# Side-chain swaps in a nanobody against an Asp23/Gls24 family protein

The target was an Asp23/Gls24 family envelope stress response protein from Tissierellia bacterium.

Target sequence: MSIIKNYKHGIHVISEEVIEEIAYKAASECYGVVDLSPKSAGSVRSLLKMDPSNRGVKIEIVDNCVNVTLFLILRYGVKVSVVARNVMDNVKYKIEDLLDIPVESVNVSIEGVSTGE

Starting nanobody, numbered sequentially along the chain: QVQLQESGGGLVQPGGSLRLSCAASGLTYDILAMSWYRQAPGKERELVATTSSKFDTIQYADSVKGRFTISRDNAKNTVSLQMNSLKPEDTAVYYCNLREKLRYGADRYWGQGTQVTVSS

The predicted pose of the binder on its target:
Amino acid sequence: MSIIKNYKHGIHVISEEVIEEIAYKAASECYGVVDLSPKSAGSVRSLLKMDPSNRGVKIEIVDNCVNVTLFLILRYGVKVSVVARNVMDNVKYKIEDLLDIPVESVNVSIEGVSTGE
Amino acid sequence: QVQLQESGGGLVQPGGSLRLSCAASGLTYDILAMSWYRQAPGKERELVATTSSKFDTIQYADSVKGRFTISRDNAKNTVSLQMNSLKPEDTAVYYCNLREKLRYGADRYWGQGTQVTVSS
């Protein structure tokens, strides 16, 4: 799936993989995020077997708008609602800023809490 | 509450043209995107064209590329679809769709539809 941007003299085609990479990095850089859970992205992400990392990010392009679902593992002791909100804001910001494409939703699923194990 | 009103449908001969219009009212927030869908009898509703309000993202269904042009008037919150070189296969009810931008998502709204019939 791809987002298509039309200009007077050409087009940009932005692949799902690029959007996924930006979302992964934007989520990973947020305080309190330990990792993203590859298992929760499993069945929809089986097409990403060419990328063995299976990043715990689900991208869905619906009618040329981006929908992101993130499967997070958080650090023990963080305020979940605060971390989730910061992740959603940062992921949306980075995608819109770097790619200049419409983001419809960013959804967060908290898959676990890590005590260092 | 957001309301969408389509207009411009009708009966036209093959090769003819129609222009659909959709006006939005009752908006509380910014528009993320406006789109045209169509549904022929016995078929699923399909995307025809979509355009974003803020970004330069436009997409057409392959079956209408080069024949249909979507455009918007942001001042009037109106989207239009210029349909040229119409074919019998374009016969359908055409629906306007609006995605209203929320902080963490979008709400979707649908018009009541306008019939386009292409036959000799």
């Amino acid at each position: 799936m791809s987002i298509i941007k039309n200009y007077k003299h050409g087009i940009h085609v932005i692949s799902e993989e690029v959007i996924e990479e930006i979302a992964y990095k934007a989520a990973s850089e947020c305080y309190g995020v330990v990792d993203l859970s590859p298992k929760s992205a499993g069945s929809v992400r089986s097409l990403l077997k060419m990328d063995p990392s299976n990043r715990g990010v689900k991208i869905e392009i619906v009618d040329n708008c981006v929908n992101v679902t993130l499967f997070l593992i958080l650090r023990y002791g963080v305020k979940v609602s605060v971390v989730a909100r910061n992740v959603m804001d940062n992921v949306k910001y980075k995608i819109e800023d770097l790619l200049d494409i419409p983001v419809e939703s960013v959804n967060v699923s908290i898959e676990g809490v890590s005590t260092g194990e | 509450q957001v309301q969408l009103q389509e207009s411009g449908g009708g009966l036209v001969q093959p090769g003819g043209s129609l222009r659909l219009s959709c006006a939005a009212s009752g908006l509380t927030y910014d528009i993320l995107a406006m789109s045209w869908y169509r549904q022929a009898p016995g078929k699923e509703r399909e995307l025809v064209a979509t355009t974003s309000s803020k970004f330069d993202t436009i997409q057409y269904a392959d079956s209408v590329k080069g024949r249909f042009t979507i455009s918007r008037d942001n001042a009037k919150n109106t989207v239009s679809l210029q349909m040229n070189s119409l074919k019998p296969e374009d016969t359908a009810v055409y629906y306007c769709n609006l995605r209203e931008k929320l902080r963490y998502g979008a709400d979707r709204y649908w018009g009541q539809g306008t019939q386009v019939t292409v036959s000799s």

The structures and binding effects described here, however plausible, were computed and not measured.

1. The first variant put tryptophan in place of the binder's Ile58 and methionine in place of Arg99. Ile58 had rested against target Asn6, with a backbone hydrogen bond. Arg99 had bonded to the target backbone at Val62 and Asp63, touched Cys65 and formed a salt bridge with Glu104. The predicted effect was unfavorable for binding. No reliable pose emerged. Methionine cannot replace arginine's charge or hydrogen bonds, though the bulky tryptophan may also have contributed.

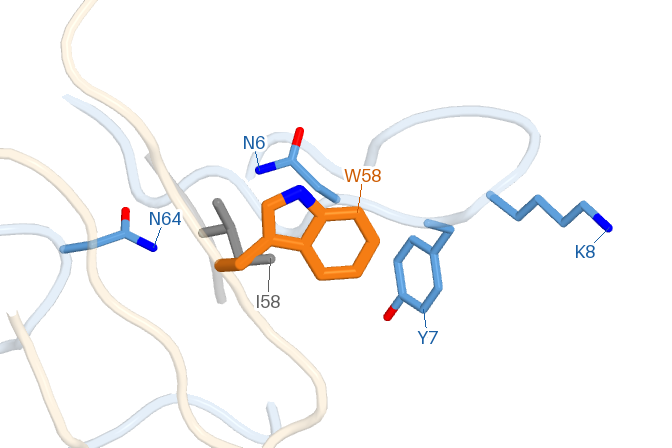
Tryptophan in place of Ile58 near target Asn6, Tyr7, Lys8 and Asn64, with the old side chain gray, the new one orange and target residues blue. Dashes in these pictures mark polar contacts in a single prediction; the description keeps to bonds found in a majority of the models.

2. Serine went in place of Thr57, which had touched target Lys5 and Pro102, and phenylalanine in place of Tyr104, which had lain against target Arg85 and Met88 and hydrogen-bonded to Asp89. Carrying these swaps, the binder was predicted to bind less well than the parent sequence, still the starting design. Its placement was uncertain. The lost methyl and the lost hydroxyl were both plausible causes.

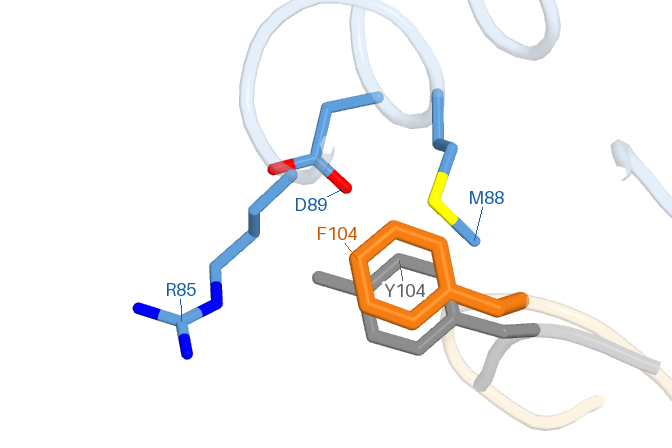
Phenylalanine in place of Tyr104, with target Arg85, Met88 and Asp89.

3. Next came tyrosine in place of Phe55, isoleucine in place of Thr57 and tyrosine in place of Gln59, all in CDR2. Phe55 had covered target Glu96, Asp100, Ile101 and Pro102, Thr57 had met Lys5 and Pro102, and Gln59 had touched Asn64. Together the swaps hurt predicted binding. Three larger side chains may have crowded the loop, but no dependable structure was available to show it.

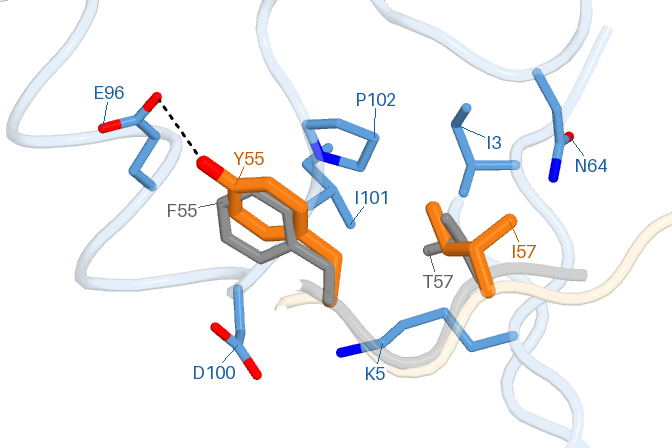
Tyrosine in place of Phe55 and isoleucine in place of Thr57, near target Lys5, Asn64, Asp100 and Pro102.

4. This variant had lysine in place of Phe55, the ring beside target Glu96 and Asp100 through Pro102, and histidine in place of Ala106, which had sat against target Glu104. In the prediction, this form performed worse against the target than the parent sequence. The binding geometry was unresolved. Lysine might have suited the nearby acids, so charge alone did not explain the result; histidine may have been too large for alanine's space.

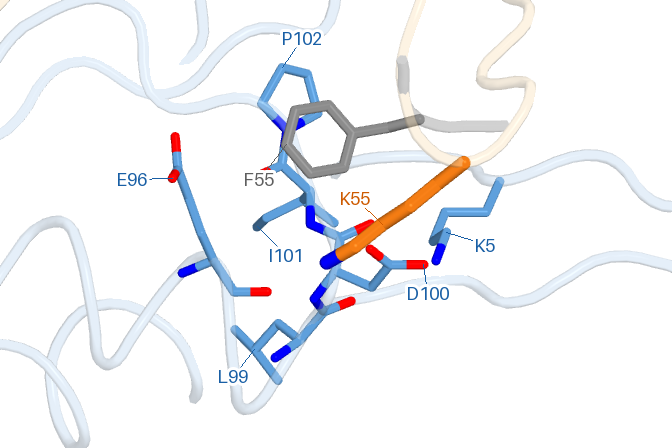
Lysine in place of Phe55, laid onto the parent's pose, near target Glu96, Asp100, Ile101 and Pro102.

5. Tyrosine in place of Phe55 was paired with aspartate in place of Gly105. Phe55 had lain over target Glu96 and Asp100 through Pro102, while the CDR3 glycine had only grazed target Glu104 and Ser105. After these swaps, the binder was predicted to hold on more tightly, and the variant became the parent sequence. Tyr55 kept the contacts with Asp100 through Pro102 and gained a backbone hydrogen bond with target Lys5, while Asp105 settled against target Ser105. The binder's Ala106 lost its packing on Glu104, but its Leu102 gained a backbone hydrogen bond with target Lys92, and its Tyr104 paired backbones with target Val106. These added bonds probably helped, though neither swap could be credited alone.

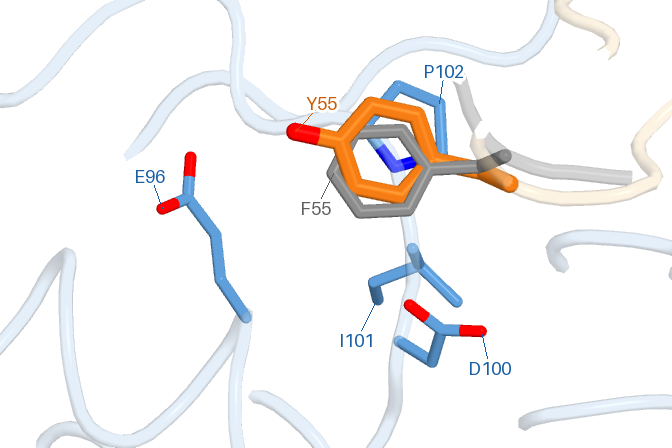
Tyrosine in place of Phe55, with target Glu96, Asp100, Ile101 and Pro102.

6. Glutamine went in place of Asp56 and arginine in place of Ala106. Asp56 had paired backbones with target Asn6, its charge close to the like charge of target Asp100; Ala106 had paired backbones with target Glu104. Predicted affinity was severely compromised, and no trustworthy pose was found. Both new charges looked suitable, so the longer side chains may have disturbed the close backbone pairing.

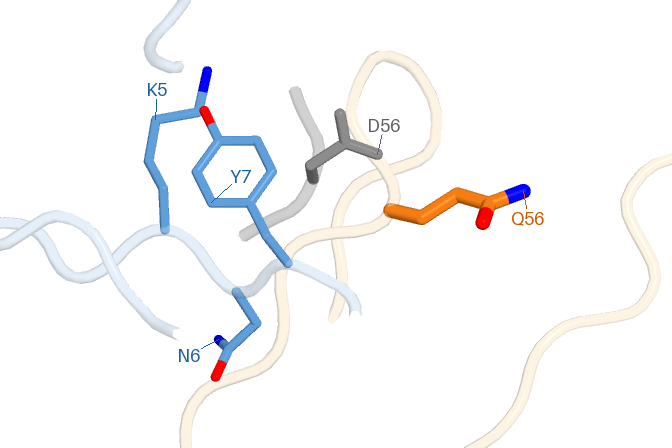
Glutamine in place of Asp56, laid onto the parent's pose, with target Lys5, Asn6 and Tyr7.

7. The swaps here were tyrosine in place of Leu32, serine in place of Lys54 and asparagine in place of Asp56. Leu32, in CDR1, had nestled against target Cys65, Pro102, Val103 and Glu104. Lys54 had brushed target Asp100, and Asp56 had bonded to the Asn6 backbone. The computed effect was strongly unfavorable for binding. With no settled pose, the cause stayed open, although a large ring in leucine's niche was a reasonable suspect.

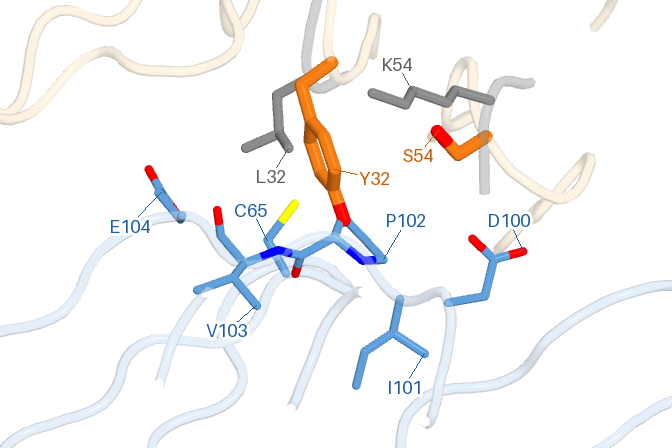
Tyrosine in place of Leu32 and serine in place of Lys54, laid onto the parent's pose, near target Cys65 and Asp100 through Glu104.

8. Asparagine in place of Asp56, the backbone partner of target Asn6, was then tried alone. Carrying it, the binder improved in predicted binding, and this became the parent sequence. Asn56 preserved the backbone bond and also leaned on target Tyr7. Asparagine has nearly aspartate's shape without its charge, so it probably relieved repulsion from target Asp100 while keeping the fit. The gain came despite the binder's Arg103 now lying near the like-charged target Arg85, and it pointed to the other swaps as the trouble in variant 7.

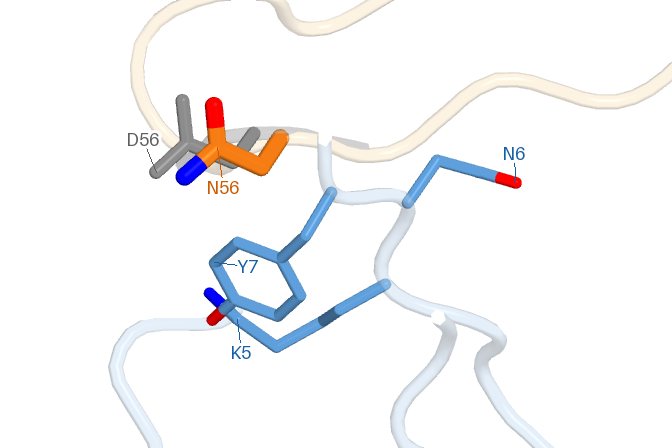
Asparagine in place of Asp56, with target Lys5, Asn6 and Tyr7.

9. Leucine went in place of Ser52, a small CDR2 residue that had sat against target Pro102. This single swap badly hurt predicted binding. The binder could no longer be placed with confidence. Leucine ordinarily packs well against proline, so the likeliest explanation was a lack of room.

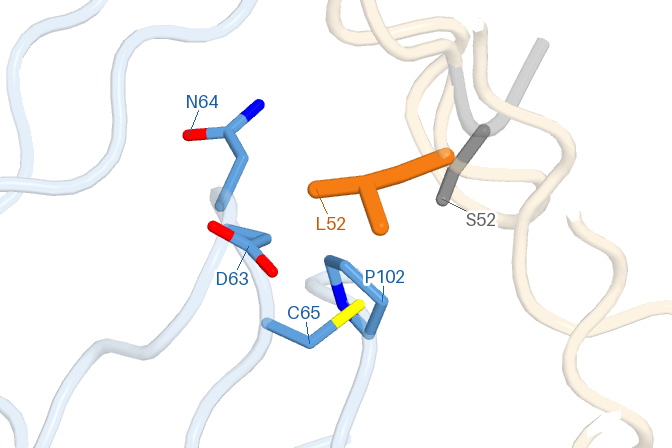
Leucine in place of Ser52, laid onto the parent's pose, with target Asp63, Asn64, Cys65 and Pro102.

10. This variant put serine in place of Asn56, isoleucine in place of Gln59 and glycine in place of Arg103. Asn56 had engaged target Asn6 and Tyr7, and Gln59 had touched Asn64. Arg103, near target Arg85, had made a salt bridge with Asp89 and a backbone hydrogen bond with Lys92. The modelled variant performed far worse than the parent sequence and gave no credible pose. Glycine removed the salt bridge and may have loosened CDR3, but its share could not be separated.

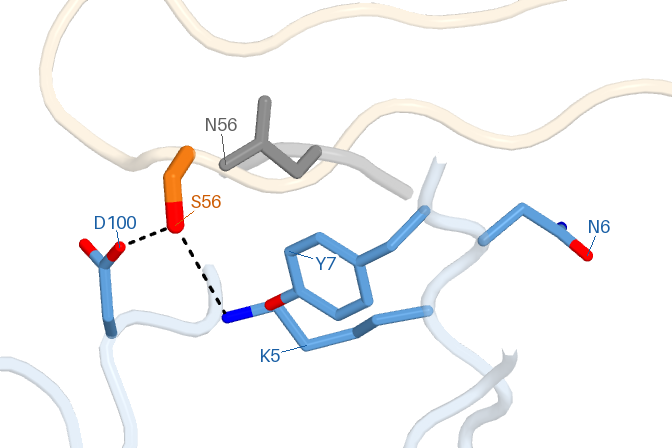
Serine in place of Asn56, with target Lys5, Asn6, Tyr7 and Asp100.

11. Glutamate went in place of Arg108, which had formed salt bridges with target Asp63 and Glu104. After this charge reversal, the binder was expected to hold on more loosely than the parent sequence. Glu108 found no steady partner. The binder's Arg99 took up a salt bridge with Asp63 and packed against Glu104, but lost its bonds to the Val62 and Asp63 backbone, and framework Tyr37 no longer packed against Asp63. The acidic patch apparently favored a positive neighbor.

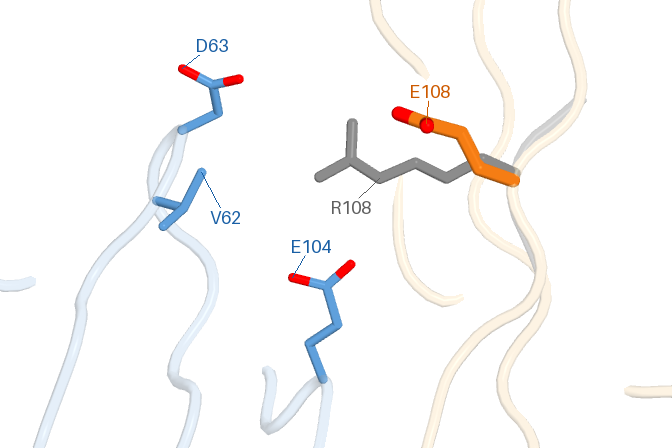
Glutamate in place of Arg108, with target Val62, Asp63 and Glu104.

12. Glutamate in place of Asp105 came with leucine in place of Ala106. Asp105 had by now been only skimming target Glu104 and Ser105, while Ala106 had paired backbones with Glu104. Predicted affinity fell sharply, and the pose was uncertain. As in variants 4 and 6, a larger residue at 106 accompanied a loss, suggesting limited space, though each case included another swap.

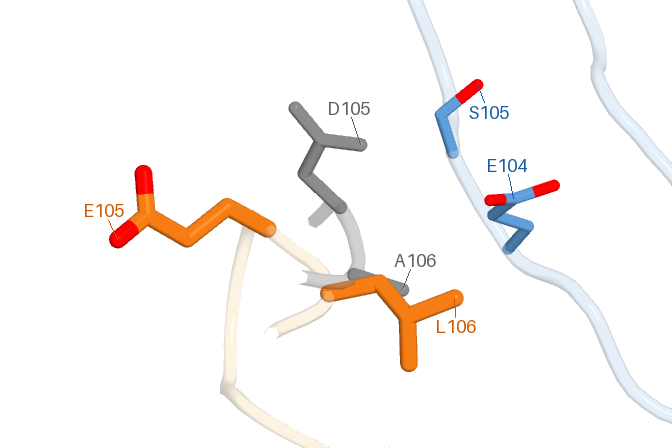
Leucine in place of Ala106 and glutamate in place of Asp105, with target Glu104 and Ser105.

13. Next were isoleucine in place of Leu32, valine in place of Ile58 and phenylalanine in place of Tyr104. Leu32 had contacted target Cys65 and Pro102 through Glu104, and Ile58 had made a backbone bond with Asn6. Tyr104 had rested on target Arg85, Met88 and Asp89, hydrogen-bonding to Asp89 and the Val106 backbone. The predicted effect was highly unfavorable, with no convincing pose. Loss of tyrosine's hydroxyl, shared with variant 2, may have mattered, as may the altered branching at 32.

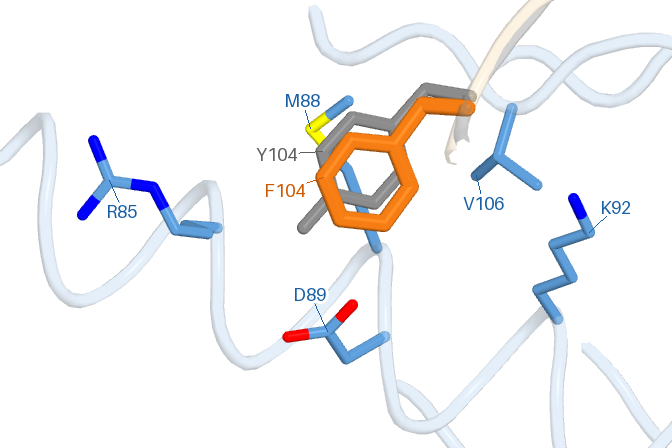
Phenylalanine in place of Tyr104, with target Arg85, Met88, Asp89, Lys92 and Val106.

14. Isoleucine went in place of Thr57, the neighbor of target Lys5 and Pro102, and tyrosine in place of Arg99, which had tied together target Val62, Asp63, Cys65 and Glu104. Carrying both, the binder was greatly impaired in predicted binding and had no well-defined position. Arginine's lost charge was a plausible cause, as in variant 1, but Ile57 had also appeared in the weaker variant 3.

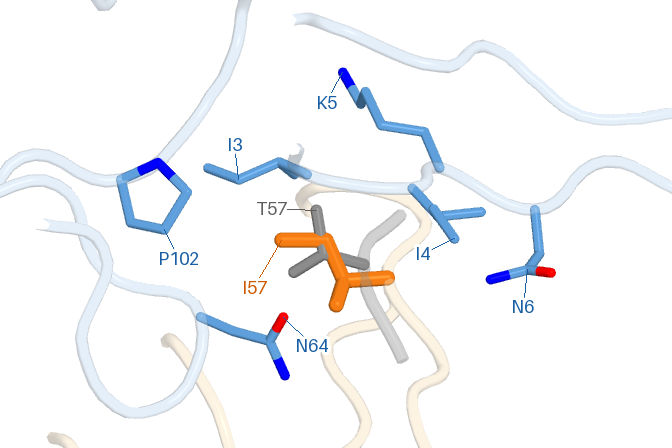
Isoleucine in place of Thr57, near target Ile4, Lys5, Asn6, Asn64 and Pro102.

15. This variant had phenylalanine in place of Tyr55, glutamine in place of Glu100 and histidine in place of Lys101. Tyr55 had bonded to target Lys5 and covered Asp100 through Pro102. The binder's Glu100 had lacked a steady contact, and Lys101 had formed a salt bridge with target Glu96, close to the like-charged Lys92. These swaps hurt predicted binding considerably. Phe55 regained contact with Glu96 but lost the Lys5 bond, and Gln100 stayed unengaged. His101 touched and hydrogen-bonded to Lys92, giving up the salt bridge. Backbone bonds from the binder's Asn56 to target Asn6, and from its Leu102 and Arg103 to target Lys92, also vanished. Both loops seemed less well anchored.

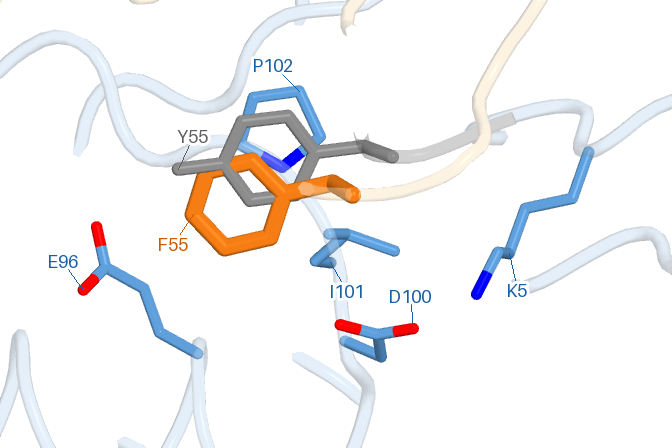
Phenylalanine in place of Tyr55, with target Lys5, Glu96, Asp100, Ile101 and Pro102.

16. Tyrosine in place of Leu32 was tried alone, at the spot bordered by target Cys65, Pro102, Val103 and Glu104. This form was computed to perform far worse than the parent sequence. No reliable complex resulted, probably because the niche could not accept the ring. This swap could have been enough to explain variant 7.

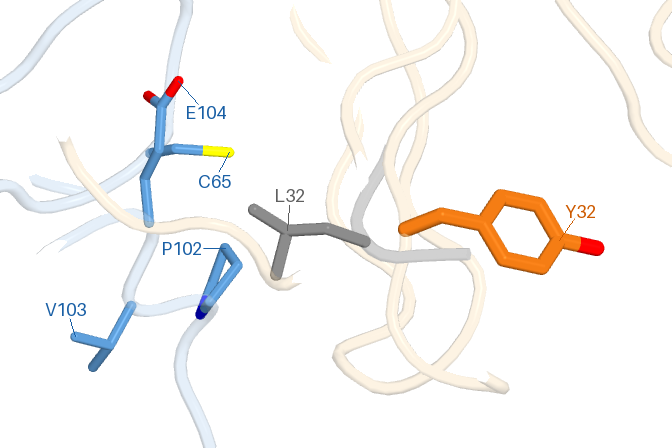
Tyrosine in place of Leu32, laid onto the parent's pose, with target Cys65, Pro102, Val103 and Glu104.

17. Isoleucine went in place of Tyr55, lysine in place of Arg103 and glutamate in place of Tyr104. Tyr55 had engaged target Lys5 and Asp100 through Pro102, Arg103 had held Asp89 and Lys92, and Tyr104 had met Arg85, Met88, Asp89 and Val106. Afterward the binder was predicted to hold on much more loosely, with its orientation in doubt. Glutamate would have removed a ring and brought negative charge beside target Asp89, a likely though unproven contributor.

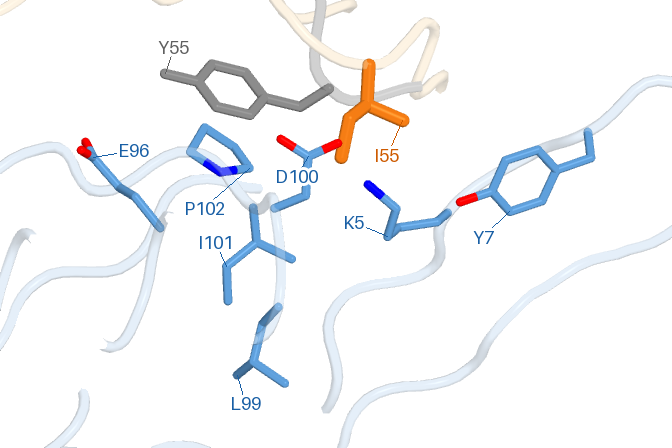
Isoleucine in place of Tyr55, laid onto the parent's pose, near target Lys5, Glu96, Asp100, Ile101 and Pro102.

18. Lysine in place of Leu32 came with histidine in place of Asn56. Leu32 had filled the niche by target Cys65 and Pro102 through Glu104, and Asn56 had met Asn6 and Tyr7. Expected affinity was heavily compromised, and no firm pose was obtained. Despite nearby Glu104, a charge probably suited this largely nonpolar niche poorly, though histidine may have shared the blame.

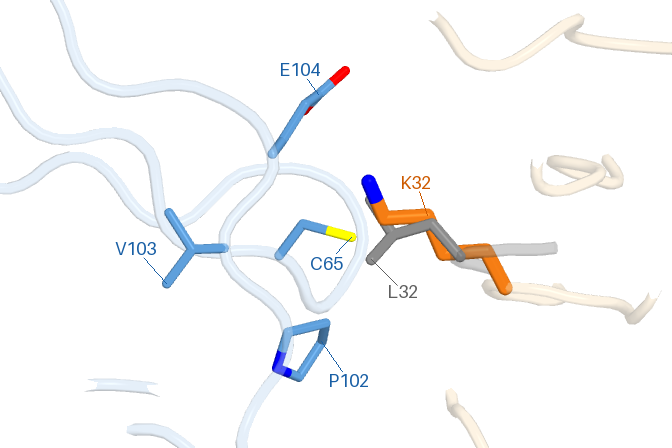
Lysine in place of Leu32, with target Cys65, Pro102, Val103 and Glu104.

19. This variant put arginine in place of Tyr55, leucine in place of Gln59 and serine in place of Asp105. Tyr55 had bonded to target Lys5 and lain over Asp100 through Pro102, Gln59 had touched Asn64, and Asp105 had grazed target Glu104 and Ser105. The predicted effect was favorable for binding, and all three swaps were kept. Arg55 retained the Lys5 bond and formed a salt bridge with Asp100, while the binder's Lys54 took over the packing on Asp100 through Pro102. Leu59 reached target Ile4 as well as Asn64, and the new serine remained marginal. Arg108 lost its bridge to target Asp63. Better charge pairing and added nonpolar contact probably outweighed that loss, though no swap was isolated.

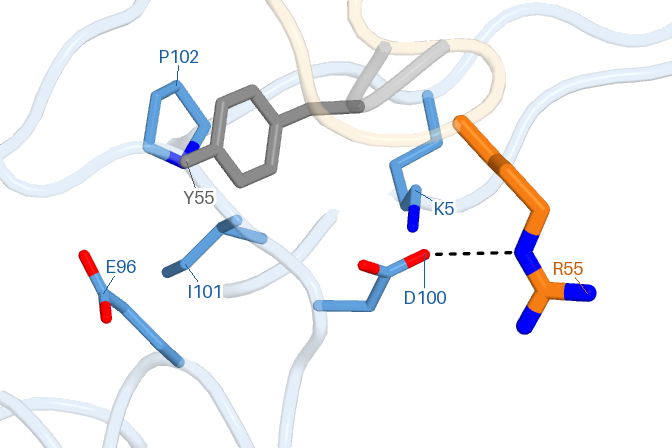
Arginine in place of Tyr55, with target Lys5, Glu96, Asp100, Ile101 and Pro102.

Variant 19 was the best design overall, differing from the start by Arg55, Asn56, Leu59 and Ser105. Its interface was confidently modelled, and its predicted binding was far better than the starting design's.

Final sequence: QVQLQESGGGLVQPGGSLRLSCAASGLTYDILAMSWYRQAPGKERELVATTSSKRNTILYADSVKGRFTISRDNAKNTVSLQMNSLKPEDTAVYYCNLREKLRYSADRYWGQGTQVTVSS

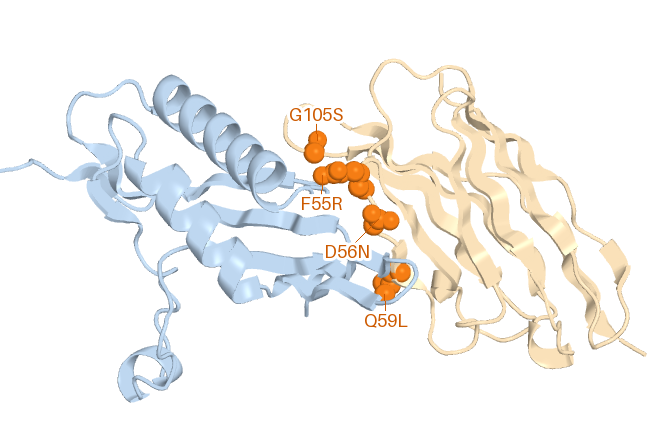
The whole final complex, with the target pale blue, the binder pale orange and side chains that differ from the start as orange spheres.

The predictions favored a close nonpolar fit around target Cys65 and Pro102, with leucine at binder position 32 and a small residue at 52. Enlarging either one alone was very costly. Near target Asp100 they favored neutral asparagine over aspartate at 56, with backbone bonds to target Lys5 and Asn6 preserved. Position 55 accepted either a ring or, with Lys54 supplying the packing, arginine, and leucine at 59 could reach target Ile4.

In CDR3, the predictions favored positive side chains facing the target's acids: Arg99 and Arg108 by Glu104, Lys101 by Glu96 and Arg103 by Asp89. Of these, only position 108 was changed alone, and an acid there was unfavorable. Evidence from combined swaps also supported keeping the binder's Tyr104 against target Met88 and Asp89, along with Thr57 and a small Ala106, while position 105 appeared to contribute little directly. The changes to avoid were added bulk at the snug sites, negative charge beside the target's acids and anything that broke the backbone bonds anchoring the loops.